Student: The target is an HTH merR-type domain-containing protein from Candidatus Blackburnbacteria.

Target sequence: MAPRTRTALKIDELPDLLTVREVAEVLRVSPLTIKRWGKRGKLPAIRINSRGDRRYKKEAVLYLLGIQPKDEL

Starting nanobody: QVQLQESGGGLVQPGGSLRLSCAASGRTDGIASDSWFRQAPGKEREFVAVAQRDIDFIFYADSVQGRFTVSRDDAKNTVYLQMNSLKPEDTAVYYCAIRLEYSGVPRHAYWGQGTQVTVSS

This is the structural model for those sequences.
């Protein structure tokens, strides 16, 4: 079976807030790594409920890639 | 102030290799990441690669993964982009950029002037 064409999240079409899984997919690292970076202040997370689910701002992800974020209207 | 200068571009045949250099001068303490972008004629500038300095993270665009490698020589304040297995689609002006330490807010990026890479038979 031939490999599928990559359809990974496009950097210019990321949602404003990303889940741990989405960030891990974009950056090609484990979700544990994403959480560790958050704890070290390198990729800050927003906690969105009493369960402590994490969200990550698109701007923080792009900044880690060295990309200056632009607002899309 | 930081100044960046790319070099090492040129004309190369498909399948060939080039190594780009990005020399930083001025106040180079506090750099958080080194990155490469490229812009082909008639296209928007696109991300190529990034290497973070404070965390073990290097990332490549899908189009160059496995063919391009970022490395750094700290003694020379120079970042390299080794480009192997070059294709005509890699033809572009290549820019290096640095970003100062991240703290959860946008920070200044400094950009080089670019170096032309042309892959043609």
């Amino acid at each position: 079976m031939a490999p599928r064409t990559r359809t990974a999240l496009k950097i210019d079409e990321l949602p404003d807030l990303l889940t741990v899984r989405e960030v891990a997919e974009v950056l090609r690292v484990s979700p544990l790594t994403i959480k560790r970076w958050g704890k070290r202040g390198k990729l800050p997370a927003i906690r969105i409920n009493s369960r402590g689910d994490r969200r990550y701002k698109k701007e923080a992800v792009l900044y880690l890639l060295g990309i200056q974020p632009k607002d899309e209207l | 102030q930081v100044q960046l200068q790319e070099s090492g571009g040129g004309l190369v045949q498909p399948g060939g290799s080039l190594r780009l250099s990005c020399a930083a001068s001025g106040r180079t303490d506090g750099i958080a990441s080194d990155s490469w972008f490229r812009q082909a004629p008639g296209k928007e500038r696109e991300f190529v690669a990034v290497a973070q300095r404070d965390i073990d993270f290097i990332f490549y665009a899908d189009s160059v993964q496995g063919r391009f490698t970022v490395s750094r020589d700290d003694a020379k304040n120079t970042v390299y982009l080794q480009m192997n297995s070059l294709k005509p689609e890699d033809t572009a002006v290549y820019y290096c950029a640095i970003r100062l330490e991240y703290s959860g807010v946008p920070r200044h990026a400094y950009w080089g002037q670019g170096t032309q890479v042309t892959v043609s038979s």

Tutor: Every structure and binding outcome here is a computational prediction, not a measurement.

Student: The first mutant is I55V, P106R and H108P, numbered sequentially along the chain. In CDR2, Ile55 rests against target Trp37 and Lys42; in CDR3, Pro106 and His108 graze target Tyr63 and Gln68, respectively. How does the interaction change?

Tutor: It is predicted to be greatly diminished. No reliable pose emerges, so no single swap can be blamed.

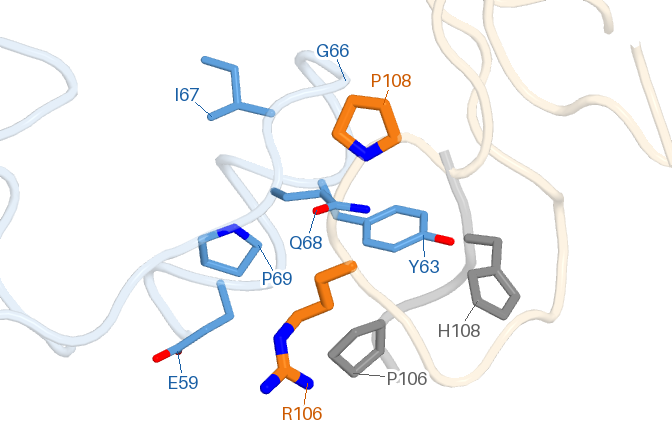
P106R and H108P overlaid on the earlier pose near target Tyr63 and Gln68, with old side chains gray, new ones orange and target residues blue. Throughout, dashed lines are the polar contacts of just the one model drawn; the text counts only contacts that most of the models share.

Student: Next, I55V and H108P come with A109N, at a CDR3 alanine with no steady contact. How well does this bind?

Tutor: Probably far less well than the start. Again the binder finds no dependable placement.

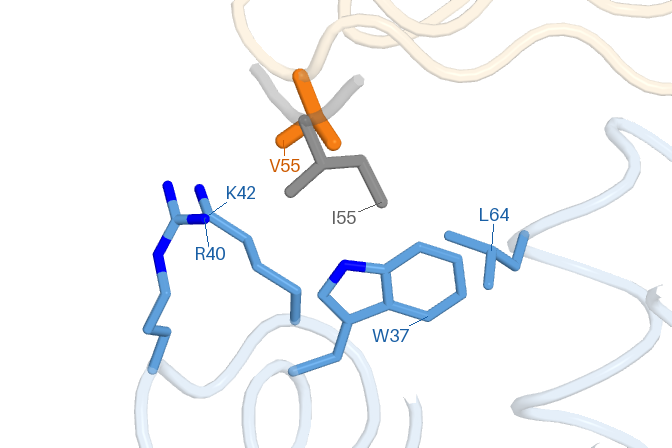
I55V overlaid on the earlier pose, beside target Trp37 and Lys42.

Student: What would you anticipate from I55V, F59I and R99N? CDR2's Phe59 covers target Val26, Leu27, Arg28 and Leu65, while CDR3's Arg99 lies against target Tyr63 and hydrogen-bonds to its backbone.

Tutor: A large predicted decline, with no trustworthy pose. Smaller side chains may lose the ring's coverage and the arginine's reach.

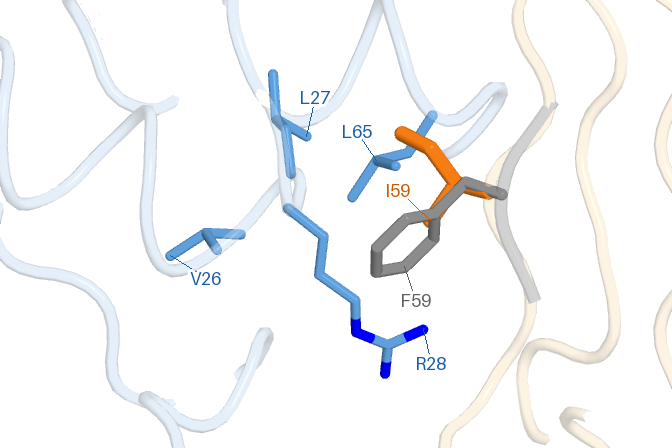
F59I overlaid on the earlier pose, near target Val26, Leu27, Arg28 and Leu65.

Student: With only I55V and H108P, at the contacts with target Trp37, Lys42 and Gln68, is binding more or less avid?

Tutor: Much less avid, the prediction suggests, and the pose is unresolved. Valine trims the packing and proline constrains the loop, but either could be responsible.

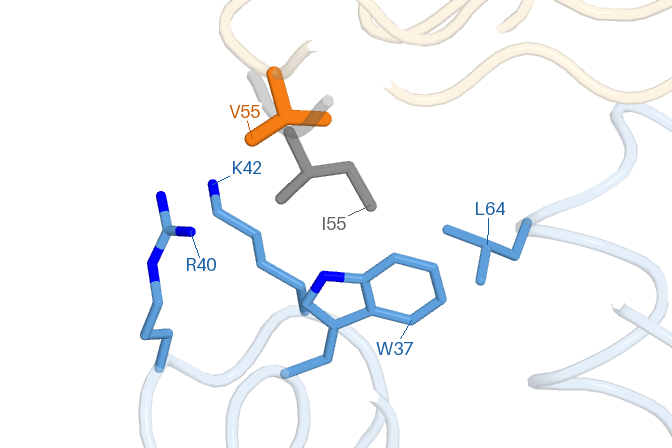
I55V overlaid on the earlier pose, among target Trp37, Arg40, Lys42 and Leu64.

Student: R99M, P106G and R107L alter CDR3, where Arg99 and Pro106 meet target Tyr63 and Arg107 brushes target Gln68. They would impair recognition: true?

Tutor: True, and severely, in the model. No pose is convincing. Methionine cannot supply arginine's side-chain hydrogen bonds, and glycine may loosen the loop.

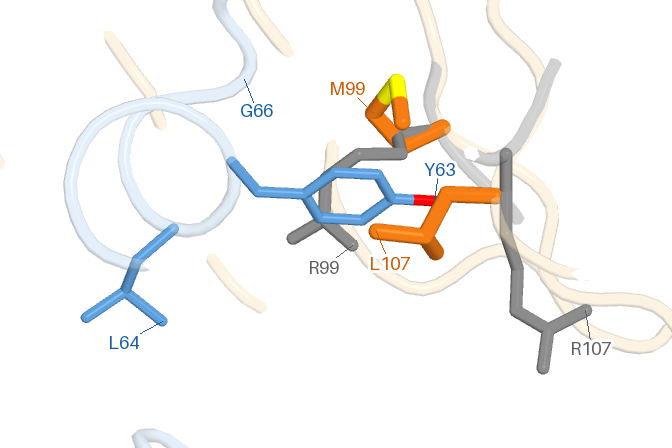
R99M and R107L overlaid on the earlier pose, near target Tyr63, Leu64 and Gly66.

Student: Now D54Q, F59Q and H108N. CDR2's Asp54 forms a salt bridge with target Lys42 and a backbone hydrogen bond to target Arg40. Phe59 covers the target's Leu27 patch, and His108 skims its Gln68. Up, down or flat?

Tutor: Predicted binding is down, and the placement is uncertain. Losing the negative charge and putting a polar group on a greasy patch could both hurt.

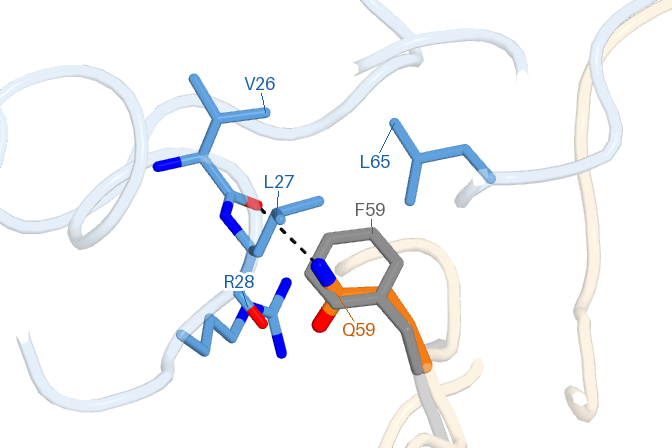
F59Q beside target Val26, Leu27, Arg28 and Leu65.

Student: How do Y102N and R107E alter the interaction? In CDR3, Tyr102 has no steady partner, and Arg107 just reaches target Gln68.

Tutor: The modelled interaction is greatly diminished, without a credible pose. Such slight contacts don't explain the loss.

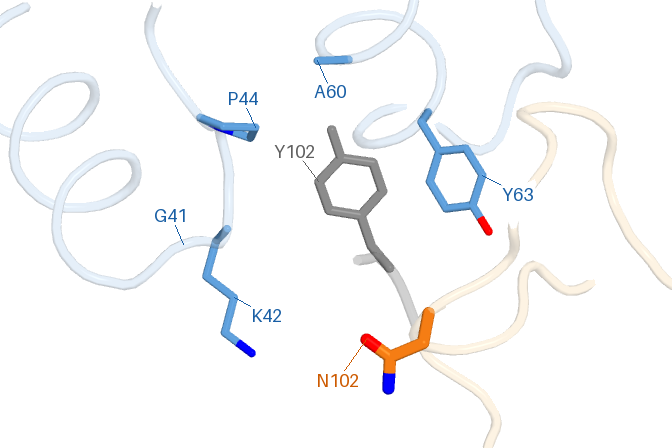
Y102N overlaid on the earlier pose, near target Lys42 and Tyr63.

Student: P106R and R107Q replace the light contacts with target Tyr63 and Gln68. How well does this mutant bind?

Tutor: Probably better than before, so it becomes the best design so far. Neither new residue holds a steady contact, but framework Trp111 now meets target Leu73. The benefit may come indirectly, through loop shape.

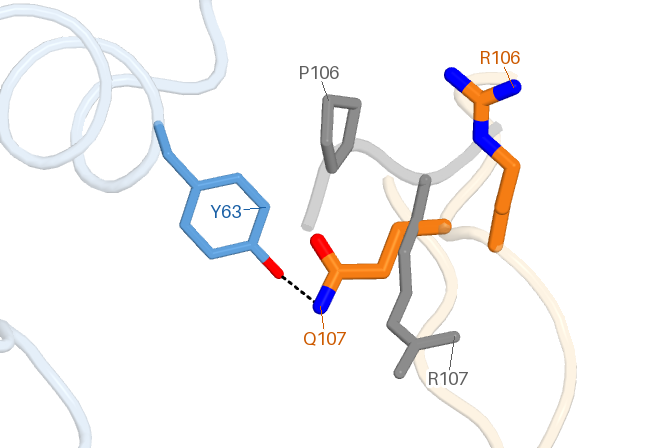
P106R and R107Q near target Tyr63, with the old binder overlaid on the new pose.

Student: On that design, what would you anticipate from Q52N, I55V and A109N? CDR2's Gln52 lies against target Leu64 and hydrogen-bonds to its backbone. Ile55 meets target Trp37 and Lys42, and Ala109 now grazes target Gln68.

Tutor: A predicted improvement, and all three carry forward. Asn52 keeps the hydrogen bond, and Val55 keeps both partners. Asn109 rests on target Gln68 and bonds to the target's Gly66 backbone, while binder Ser35 bonds to its Leu65 backbone.

These gains may outweigh the lost binder contacts: Asp54 with target Lys42, Phe57 with target Leu65, and Trp111 with target Leu73. Evidently Val55 is tolerable in this setting.

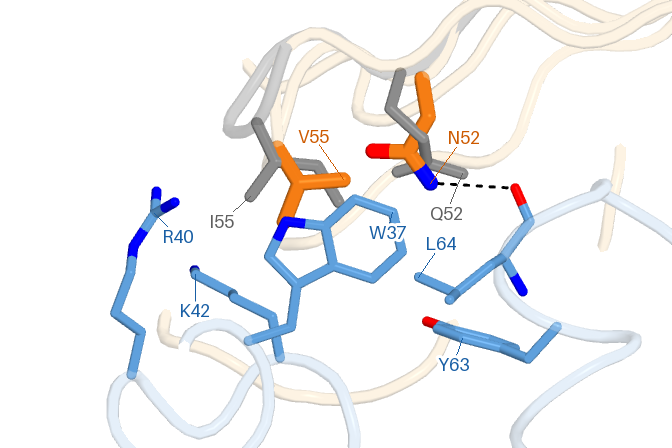
I55V and Q52N near target Trp37, Lys42 and Leu64.

Student: Next are S33V and H108P. CDR1's Ser33 brushes target Gly66, and His108 brushes target Gln68 and Glu72. More or less avid?

Tutor: Far less avid, by prediction. Val33 presses against target Gly66, Pro108 has no steady contact, and the binder adopts a different pose. The pair may unsettle the earlier fit.

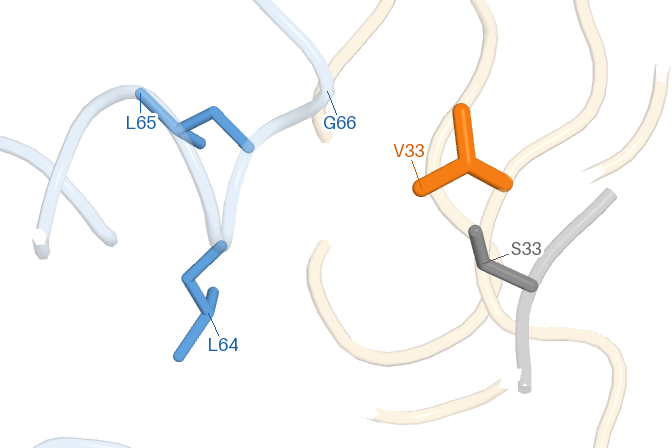
S33V beside target Leu64, Leu65 and Gly66.

Student: Consider S33V with R53W and F57L in CDR2. Ser33 skims target Gly66, Arg53 has no steady partner, and Phe57 touches target Leu27, Val29 and Trp37. These would impair recognition: true?

Tutor: Not true; predicted recognition stays about level, and the swaps aren't kept. Val33 only skims target Gly66, Trp53 finds no partner, and Leu57 retains just target Trp37.

The binder's Asp54 regains target Lys42, Val55 reaches target Leu64, and Arg99 bonds to the target's Tyr63 backbone. However, Ser35 loses its hydrogen bond, so the changes may cancel.

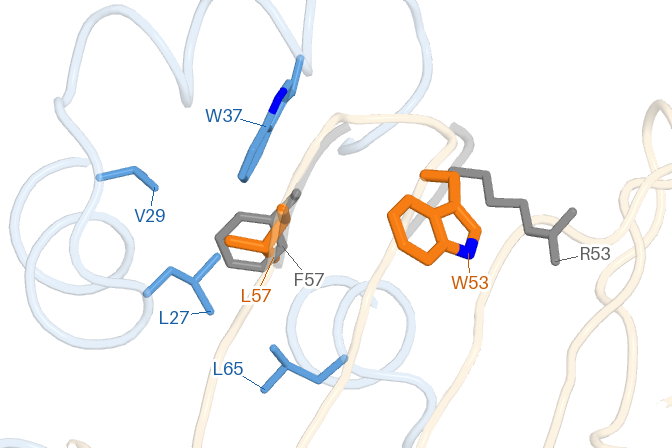
F57L and R53W, with target Leu27, Val29, Trp37 and Leu65.

Student: F57L now comes with V105G, swapping that same ring and a CDR3 valine with no steady contact. Up, down or flat?

Tutor: Sharply down in the prediction. The pose changes, putting Leu57 against target Arg4 and Arg28, while Gly105 has no steady partner. A smaller side chain and a looser loop together may hold the earlier orientation poorly.

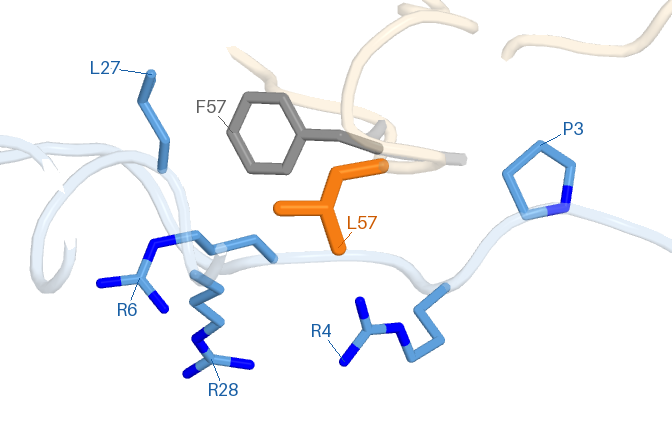
F57L near target Arg4 and Arg28, with the old binder overlaid on the new pose.

Student: How does combining S33V, F57L and H108P alter the interaction? Ser33 grazes target Gly66, Phe57 meets target Leu27, Val29 and Trp37, and His108 grazes target Gln68 and Glu72.

Tutor: The predicted interaction is enhanced, making this the best design so far. Leu57 lies against target Trp37, while Val33 and Pro108 touch only lightly. The Asp54, Val55 and Arg99 gains seen earlier return, this time without losing Ser35's bond.

Adding F57L turns an unfavorable pair into a favorable trio, yet it fared poorly with V105G. Perhaps leucine lets CDR2 settle closer only when the other loops cooperate.

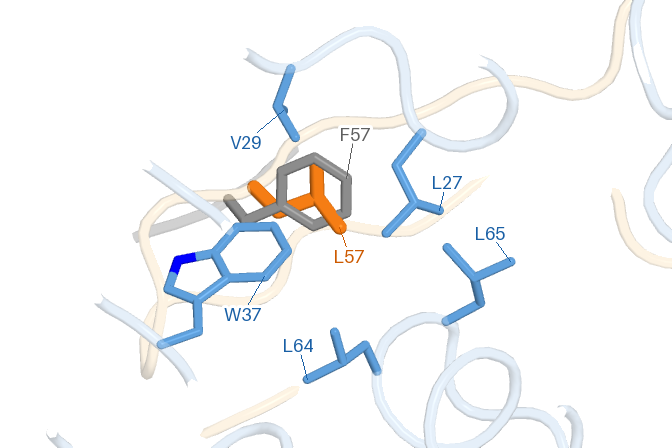
F57L among target Leu27, Val29, Trp37, Leu64 and Leu65.

Student: From there, take V50L, N52W and L57W in CDR2. Val50 touches target Leu65, Asn52 bonds to the target's Leu64 backbone, and Leu57 meets its Trp37. How well does this bind?

Tutor: Probably far less well, with no reliable pose. Three larger side chains likely crowd a snug surface, and Asn52's bonding amide is gone.

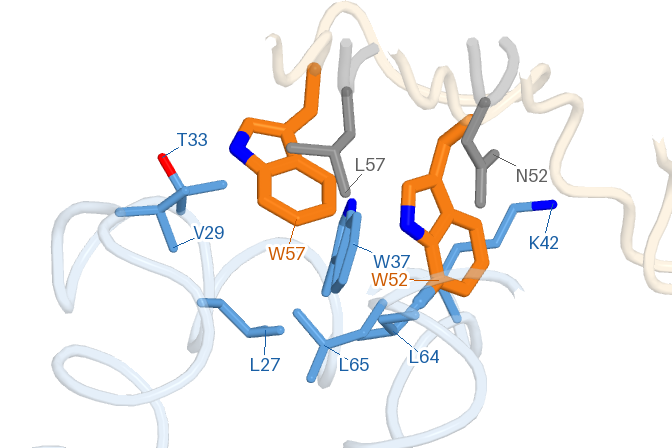
L57W and N52W near target Trp37, Leu64 and Leu65.

Student: What would you anticipate from G30S in CDR1 and I58L in CDR2, where neither old residue has a steady contact?

Tutor: Essentially no predicted change, so neither is kept. Binder Arg45 gains a bond to the target's Asp71 backbone, but both new residues stay unengaged, which probably explains the tie.

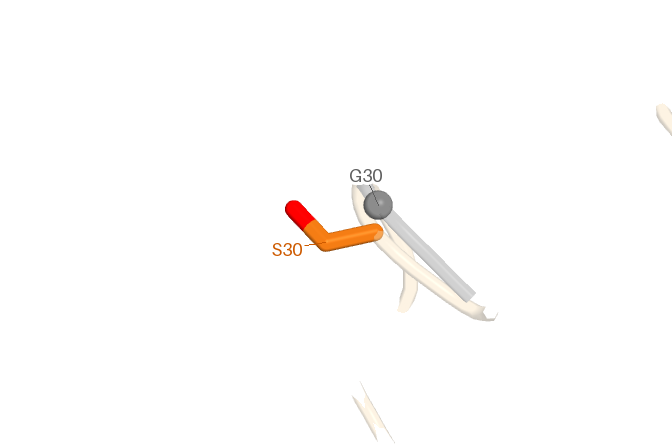
Close-up of G30S, with no target residue near enough to draw.

Student: Next come D29S, G30S and V105G. CDR1's Asp29 and Gly30 lack steady contacts, and Val105 now brushes target Tyr63. More or less avid?

Tutor: Apparently neither; modelled binding looks about the same, and the best design so far stands. The serines find no partner and Gly105 still brushes target Tyr63, so these side chains seem to contribute little here.

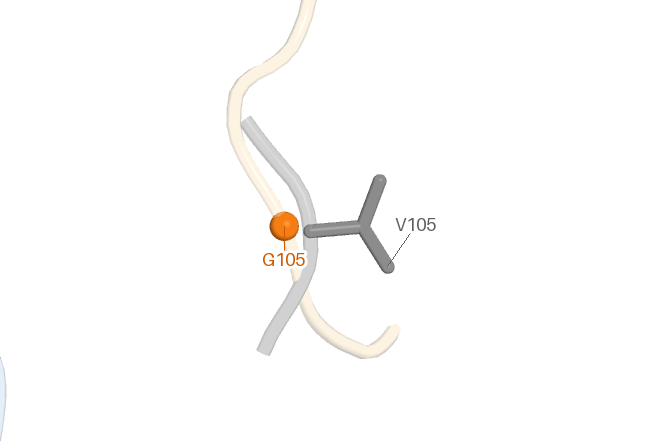
Close-up of V105G, with no target residue near enough to draw.

Student: E101D and V105G change CDR3, where Glu101 forms a salt bridge with target Lys42 and Val105 skims target Tyr63. They would impair recognition: true?

Tutor: Not true; predicted recognition holds about steady, and neither swap is kept. Gly105 still skims target Tyr63, but the shorter Asp101 loses the bridge. That bridge may be dispensable because binder Asp54 also pairs with the lysine.

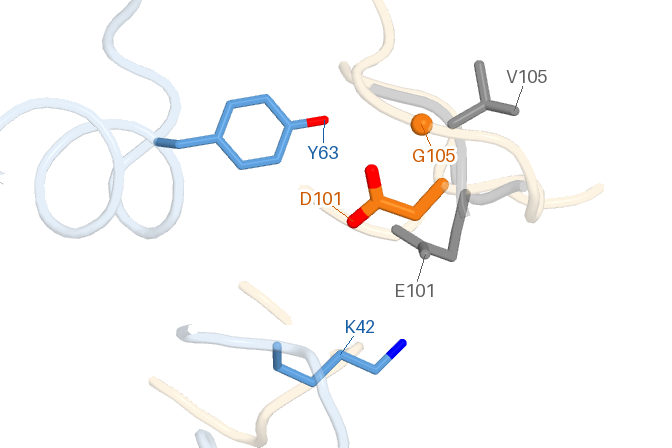
E101D and V105G near target Lys42 and Tyr63.

Student: Which design is best overall?

Tutor: The one carrying S33V, Q52N, I55V, F57L, P106R, R107Q, H108P and A109N. It is predicted to bind far better than the start, with moderate confidence in its interface.

Final sequence: QVQLQESGGGLVQPGGSLRLSCAASGRTDGIAVDSWFRQAPGKEREFVAVANRDVDLIFYADSVQGRFTVSRDDAKNTVYLQMNSLKPEDTAVYYCAIRLEYSGVRQPNYWGQGTQVTVSS

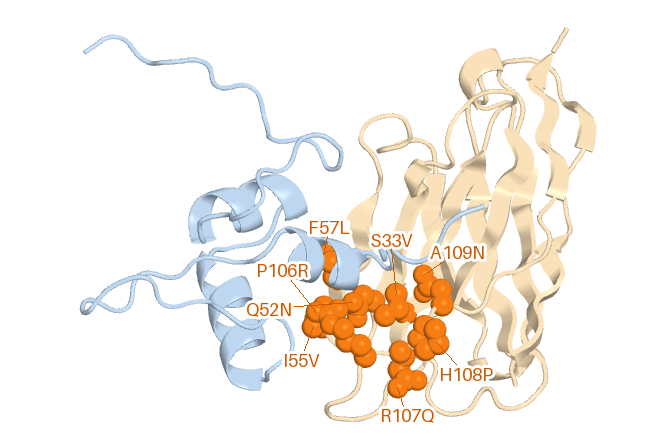
The final complex, with the target pale blue, the binder pale orange and side chains that differ from the start as orange spheres.

Student: What does this target want from a binder?

Tutor: The predictions favor hydrophobic cover for the target's Ile11, Leu27, Leu65 and Ile67, supplied by binder Phe37, Phe47, Val50 and Phe59. Against target Trp37, the modest side chains of binder Val55 and Leu57 fit, given suitable accompanying swaps.

They also favor polar groups for the target's backbone: binder Arg99 for Tyr63, Asn52 for Leu64, and Asn109 for Gly66. Acidic binder residues suit the target's positive charges, with Asp54 at Lys42 and Asp62 at Arg28, though Asp62 was never varied.

The predictions argue against enlarging binder positions 50, 52 and 57 together. Every mutant replacing Phe59 or Arg99 also fared worse, though always alongside other swaps. Avoid judging a swap apart from its companions, since I55V, F57L and H108P each appear in both predicted gains and predicted losses.